# Designing an antibody against a DUF2218 protein

The target is a small DUF2218 domain-containing protein from Actinomycetes. The site consists of a helix with several acidic side chains, the loops and strand that follow it, and part of a second helix. The binder is an antibody Fv with a heavy chain (HC) and a light chain (LC).

Target sequence: MPTTTLVTSVQLSKAEALEILSDALSASWVSDDPGEVTLALHDGVMLSIEVPKFGEDLPLTLDCHHRDPKVLEQVVNQVVSTLTGTLGWTIHIPL

Starting design: VH: EVQLVQSGAEVKKPGSSVKVSCKASGGNSNLRVVSWVRQAPGQGLEWMGGINRIFGVTNYAQKFQGRVTITADESTSTAYMELSSLRSEDTAVYYCARPDGGYSVLQLDSWGQGTLVTVSS VL: NFMLTQPHSVSESPGKTVTISCTRSSGNIGVFLVYWYQQRPGSAPTTVIYRNDKRPSGVPDRFSGSIDSSSNSASLTISGLKTEDEADYYCQSRDSKTNTAVFGGGTKLTVL

A model of the two together, with the target as the first chain:
Amino acid sequence: MPTTTLVTSVQLSKAEALEILSDALSASWVSDDPGEVTLALHDGVMLSIEVPKFGEDLPLTLDCHHRDPKVLEQVVNQVVSTLTGTLGWTIHIPL
Amino acid sequence: EVQLVQSGAEVKKPGSSVKVSCKASGGNSNLRVVSWVRQAPGQGLEWMGGINRIFGVTNYAQKFQGRVTITADESTSTAYMELSSLRSEDTAVYYCARPDGGYSVLQLDSWGQGTLVTVSS
Amino acid sequence: NFMLTQPHSVSESPGKTVTISCTRSSGNIGVFLVYWYQQRPGSAPTTVIYRNDKRPSGVPDRFSGSIDSSSNSASLTISGLKTEDEADYYCQSRDSKTNTAVFGGGTKLTVL
Repeated sequence: MPTTTLVTSVQLSKAEALEILSDALSASWVSDDPGEVTLALHDGVMLSIEVPKFGEDLPLTLDCHHRDPKVLEQVVNQVVSTLTGTLGWTIHIPL
Repeated sequence: EVQLVQSGAEVKKPGSSVKVSCKASGGNSNLRVVSWVRQAPGQGLEWMGGINRIFGVTNYAQKFQGRVTITADESTSTAYMELSSLRSEDTAVYYCARPDGGYSVLQLDSWGQGTLVTVSS
Repeated sequence: NFMLTQPHSVSESPGKTVTISCTRSSGNIGVFLVYWYQQRPGSAPTTVIYRNDKRPSGVPDRFSGSIDSSSNSASLTISGLKTEDEADYYCQSRDSKTNTAVFGGGTKLTVL
């Protein structure tokens, strides 16, 4: 399954991230289980919200995935543009 | 230090429309994110809708869908709420509210003074 | 579609502690942020708690917010009650299906 990981500059709880990203990305909720926060983006791309556990000092991480790598790349580019341009976040995509 | 100043009280007939303004001044006076909340006499708070110009989204509570329009003009730091097809149960104080530094229509840090709209037959 | 249920009224003596509950009818309250507003008679509301448990500048530390996932509820706790705390209190949370806000019905706090 093609996946792109976005390491962000922010430290937010899952609830805070859900609230901001749902609005920012016009995303709908897929699950309200607090252990599995997943948003549905455009074109069937799924975004998983990961936060550091156990008081770690690591920033919020987002995992985007889709079966078609071209669709994934296009939607990820839109996500990065929104988060960096509109919210002023710094995004790192590890290789 | 931001102040939200709303337009004055209005008396309206059933079936008409009202448009309430909300102007931000002082401090950080942007109105990129604004909610409208009403309160009927002796009743609780009721969220009507909000505009989030940061993300280009406007959402309305289902009860008001089709009757309410919320807009904002950032160049004048003014937001507007228009409610059409007024009925007597729309008699209420209408508030605008905004976050002071956030992105959420739920975070209502600064409130206008309220605008009484009376709908009388 | 969900509701936030608050007690209609609570009362307590000055210096004592009161807790106002806010129960979510559906969806897990722990994944949604809860906000608390105070409204004194004749005034616009003001925020006393945002994002579950955070206090705005100027709100005394005797105001606190908490979440209890087992009862699917939020609580506003006010310790060291003062007569100036007499007000209506509203909780608020998000409807994620429609991206809209919902208020609880409100609680009248009387300080006797």

Every complex here is a computed model, and every binding outcome is a prediction rather than a measurement. Numbering runs sequentially along each chain. Antibody residues are marked HC or LC, and unmarked residues belong to the target.

At the start, HC S104 and LC Y35 hydrogen-bond to E19, while LC K54 and LC R94 form salt bridges with E16 and D23, respectively. HC F55 and HC Y103 reach across both helices, and light-chain loops gather around W29.

1. Changing G to D at position 30 of the LC is predicted to be beneficial. Both residues only graze A15 from this spot in CDR-L1, but neighboring LC V31 gains a contact with L18. Aspartate is less flexible than glycine, so it may help by settling the loop. This variant becomes the best design so far.

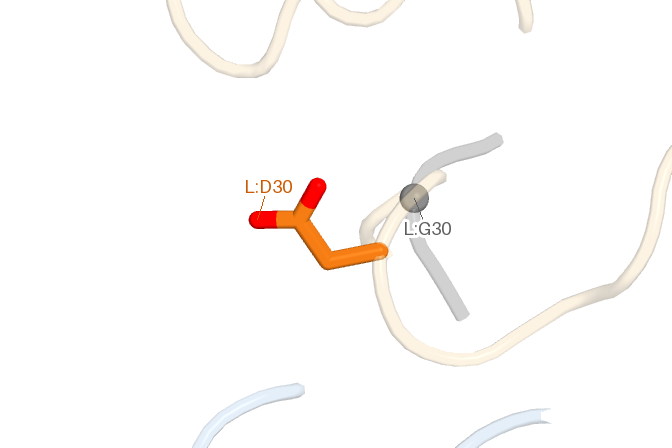
The change from G to D at LC position 30, with the old residue gray and the new one orange; target residues, blue in close-ups, are too distant to appear here. Only one of the repeated predictions is pictured each time, with dashes for its possible hydrogen bonds; the discussion ignores those that don't recur across predictions.

2. Replacing F with W at position 55 of the HC is computed to be unfavorable. The phenylalanine, in CDR-H2, rests against D23, A24, T86 and L87. The variant cannot be placed reliably, so its contacts are unknown, though the larger ring may fit poorly between the helices. Phenylalanine stays.

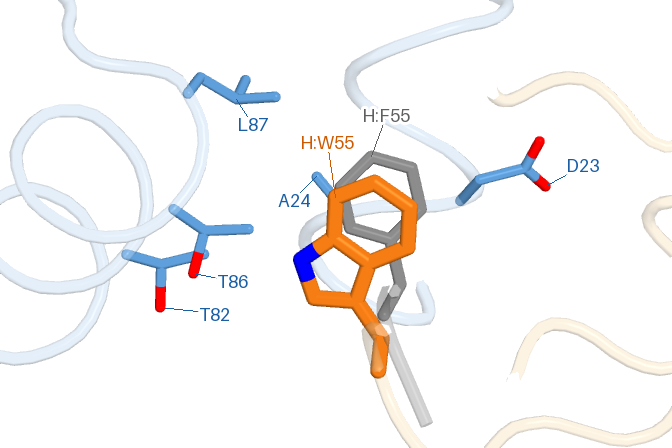
F to W at HC position 55, laid onto the earlier design's pose beside target D23, A24, T86 and L87.

3. The change from V to T at position 57 of the HC is predicted to be neutral. These similarly shaped residues both brush D23 and S26 from CDR-H2. Elsewhere, the salt bridge from LC K54 to E16 disappears at no apparent net cost. The change is not kept.

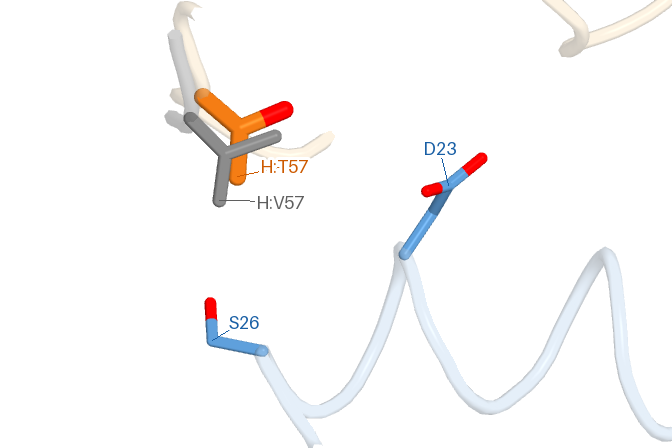
V to T at HC position 57, with target D23 and S26.

4. In CDR-L3, N to Q at position 99 of the LC is computed to make little difference. Asparagine lies at the fringe of S22, A27 and W29, whereas the longer glutamine hydrogen-bonds to the backbone of A27. That bond may only repay the cost of ordering a flexible side chain. Asparagine remains.

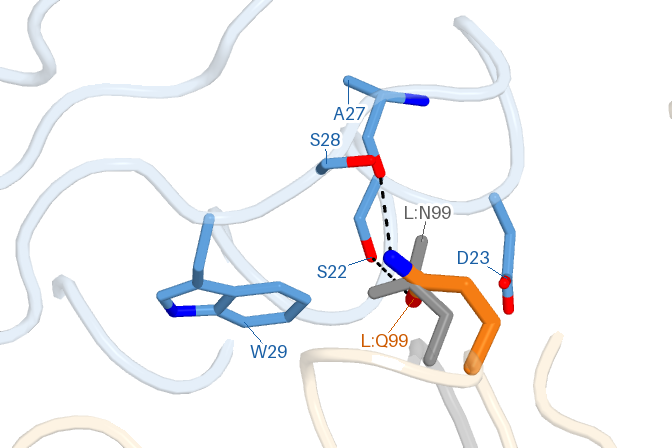
N to Q at LC position 99, with target residues including S22, A27 and W29.

5. A variant with S to G at position 96 of the LC is computed to be favorable. Serine leans against W29, while glycine forms a backbone-to-backbone hydrogen bond with it, plausibly because losing the side chain lets CDR-L3 approach more closely. LC F32 takes over from LC V31 in touching L18, and LC Y35 now nestles against E19. This is the new best design so far.

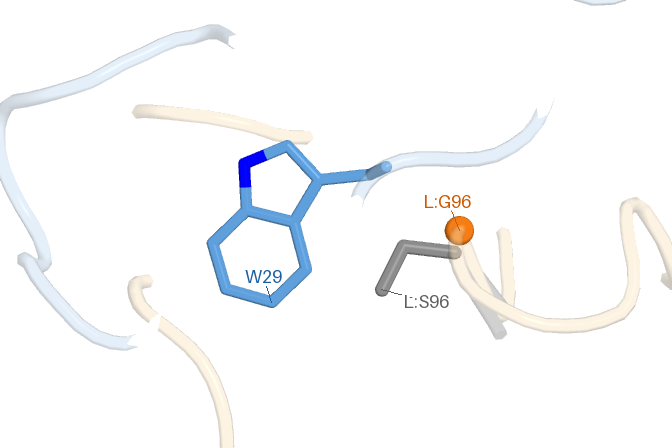
S to G at LC position 96, next to target W29.

6. Changing R to E at position 94 of the LC is predicted to be strongly deleterious. The CDR-L3 arginine forms a salt bridge with D23, and the variant yields no dependable binding geometry. A negative charge near both E19 and D23 would probably be repelled. The change is dropped.

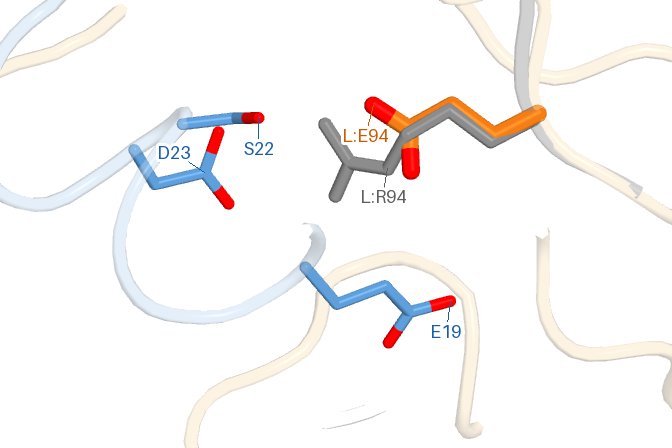
R to E at LC position 94, superimposed on the earlier design's pose with target E19, S22 and D23.

7. Applied to the design that now carries LC G96, F to W at position 55 of the HC is computed to be highly unfavorable. Phenylalanine still contacts D23, A24, T86 and L87, and the tryptophan variant's placement is again uncertain. A penalty in both backgrounds suggests that this patch suits the smaller ring, which is retained.

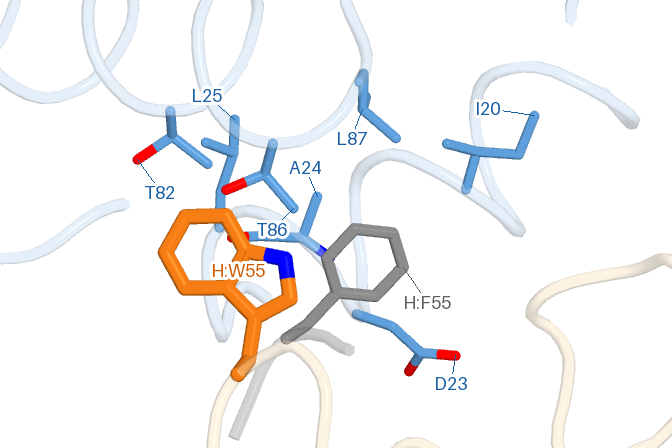
F to W at HC position 55, overlaid on the earlier design's pose among target residues including I20, D23, A24, T86 and L87.

8. Swapping K for S at position 97 of the LC is predicted to be beneficial. Lysine lies against W29, and with serine this contact gives way to a backbone hydrogen bond with S28. As at the adjacent position, a smaller residue may let CDR-L3 align with the target loop. The change joins LC D30 and LC G96 in the best design so far.

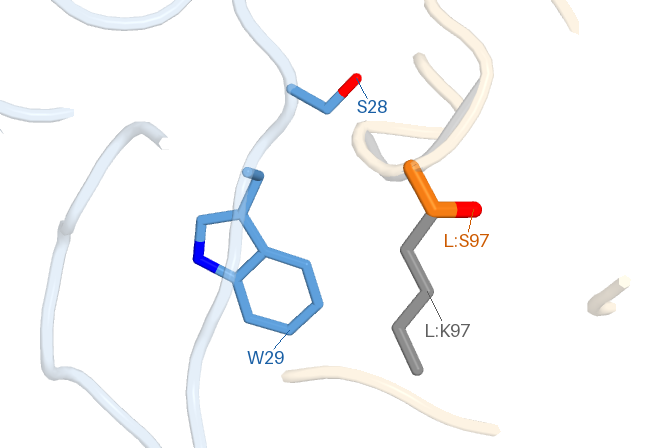
K to S at LC position 97, with target S28 and W29.

9. The change from Y to K at position 35 of the LC is computed to be very unfavorable. Tyrosine both presses against E19 and hydrogen-bonds to it. Lysine makes a salt bridge instead, and LC F32 and LC L33 gain interactions with E19, but HC S104 loses its hydrogen bond there and HC V57 loses contact with D23. Charge pairing apparently cannot replace the arrangement around the tyrosine, which stays.

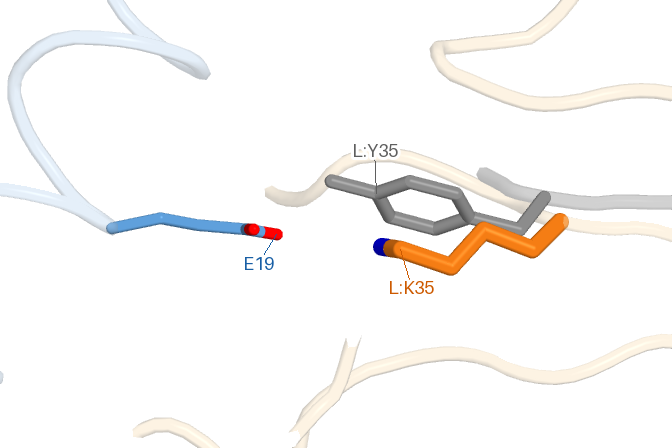
Y to K at LC position 35, beside target E19.

10. In CDR-L2, R to Y at position 51 of the LC is predicted to be neutral. Both side chains lie against E16, but only arginine forms a salt bridge with it. A new hydrogen bond from HC N52 to D23 may compensate, or the bridge may contribute little. The design keeps arginine.

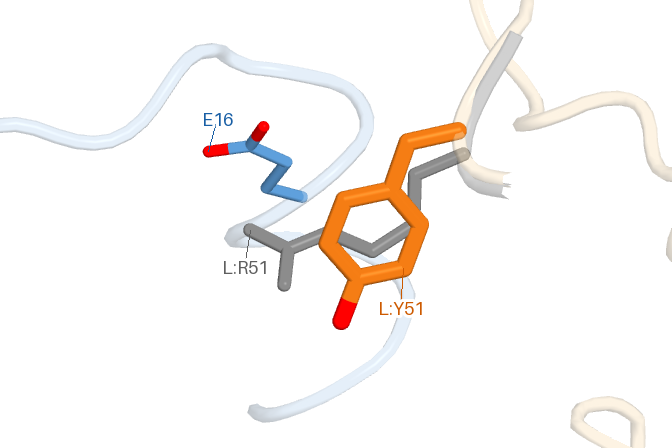
R to Y at LC position 51, with target E16.

11. Replacing F with N at position 32 of the LC is predicted to be severely deleterious. The CDR-L1 phenylalanine sits against L18 and W29, whereas the small, polar asparagine only skims A15 and W29. Lost hydrophobic packing is the likely cause. The bond from LC S97 to S28 also goes, as does the packing of LC Y35 against E19 and HC V57 against D23. The variant is set aside.

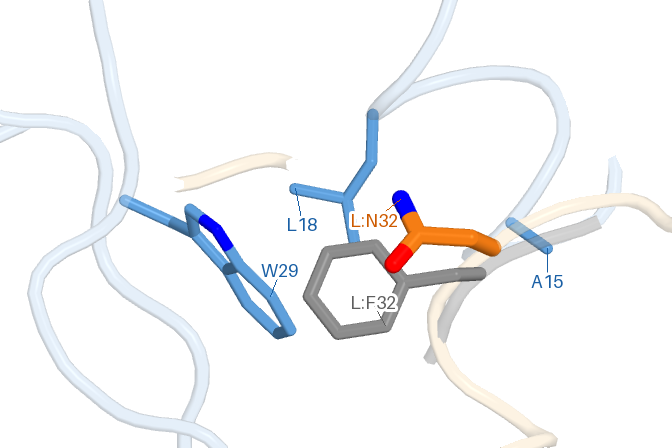
F to N at LC position 32, with target A15, L18 and W29.

12. A variant with L to Y at position 106 of the HC is computed to be about as favorable as the best design so far. Leucine hardly reaches E19 from CDR-H3, while tyrosine makes fuller contact. Meanwhile, LC R94 trades its salt bridge with D23 for a hydrogen bond to S22, so gains and losses may cancel. The change is not carried forward.

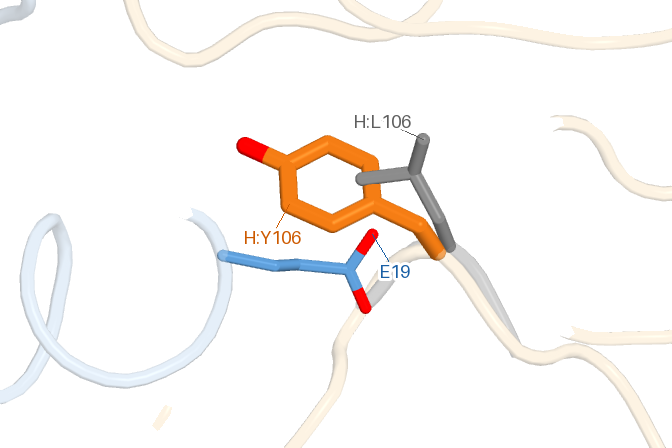
L to Y at HC position 106, near target E19.

13. Changing V to F at position 31 of the LC is computed to be strongly unfavorable. Valine fits against W29, G35 and V37. Phenylalanine keeps W29 and V37 and reaches K14 and L18, but leaves G35. Its bulk seems to displace its neighbors: LC F32 parts from L18, LC Y35 no longer rests against E19, and LC S97 loses its bond to S28. Valine is retained.

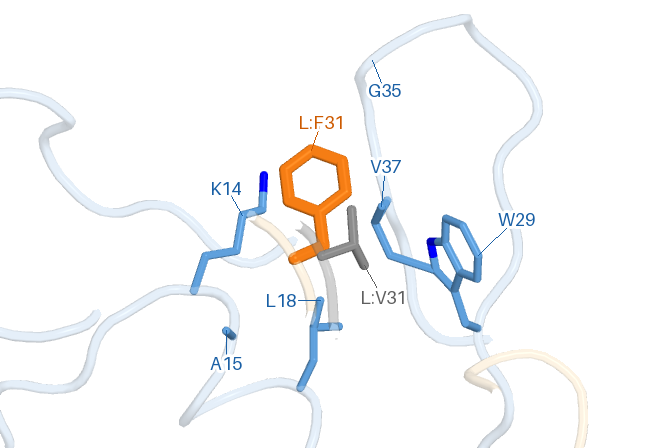
V to F at LC position 31, among target residues including K14, L18, W29, G35 and V37.

14. In CDR-H3, S to K at position 104 of the HC is predicted to be highly deleterious. Serine touches E19 and hydrogen-bonds to it, while lysine finds no stable target contact despite its complementary charge. It is probably too long for this spot. HC V57 and LC Y35 also lose their packing against D23 and E19, respectively. Serine stays.

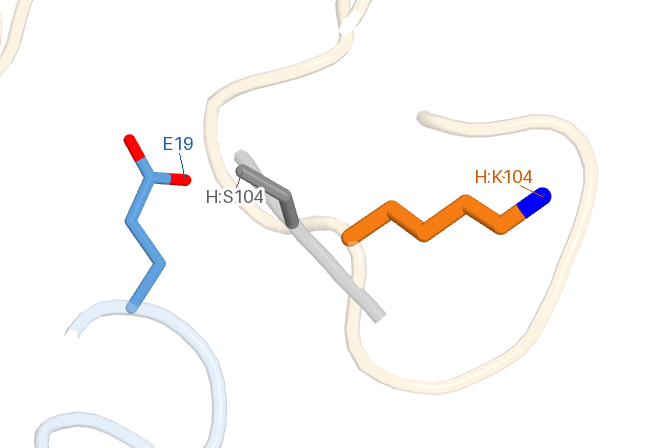
S to K at HC position 104, with target E19.

15. The change from G to K at position 96 of the LC is computed to be very unfavorable. Lysine lies along W29 and forms a salt bridge with target D32, but the backbone bond to W29 is lost, along with that from LC S97 to S28. LC V31 replaces LC F32 at L18, and HC V57 leaves D23. As with serine here, a side chain appears to hold the backbones apart. Glycine is kept.

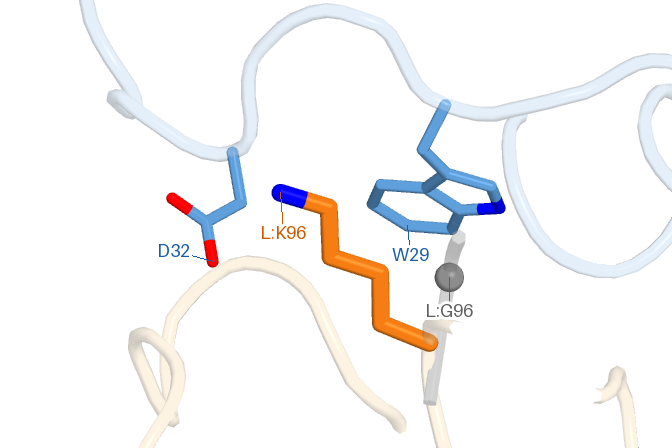
G to K at LC position 96, with target W29 and D32.

The best design overall carries three LC changes: G to D at position 30, S to G at position 96 and K to S at position 97. It is predicted to bind far better than the start, with moderate confidence in the modeled interface.

Final design: VH: EVQLVQSGAEVKKPGSSVKVSCKASGGNSNLRVVSWVRQAPGQGLEWMGGINRIFGVTNYAQKFQGRVTITADESTSTAYMELSSLRSEDTAVYYCARPDGGYSVLQLDSWGQGTLVTVSS VL: NFMLTQPHSVSESPGKTVTISCTRSSGNIDVFLVYWYQQRPGSAPTTVIYRNDKRPSGVPDRFSGSIDSSSNSASLTISGLKTEDEADYYCQSRDGSTNTAVFGGGTKLTVL

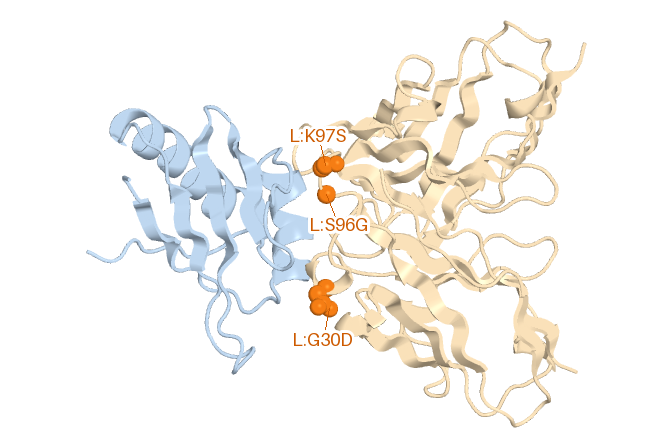
The final complex, with the target pale blue, the binder pale orange and side chains that differ from the start as orange spheres.

At the target loop around W29, the predictions favor close backbone contact, with glycine at LC 96 and serine at LC 97. Asparagine suffices at LC 99, where it bonds to the A27 backbone in the final model. The adjoining hydrophobic surface prefers a compact valine at LC 31 and an aromatic ring at LC 32, while aspartate at LC 30 seems to help indirectly.

Along the helices, the predictions favor hydroxyl-bearing partners for E19 at LC Y35 and HC S104, arginine at LC 94 near D23, and phenylalanine at HC 55. They argue against enlarging HC F55 or LC V31, making LC 32 small and polar, or putting an acid at LC 94. Acidic as the site is, they also disfavor lysine at LC 35, LC 96 and HC 104, where it displaces a well-placed hydrogen bond.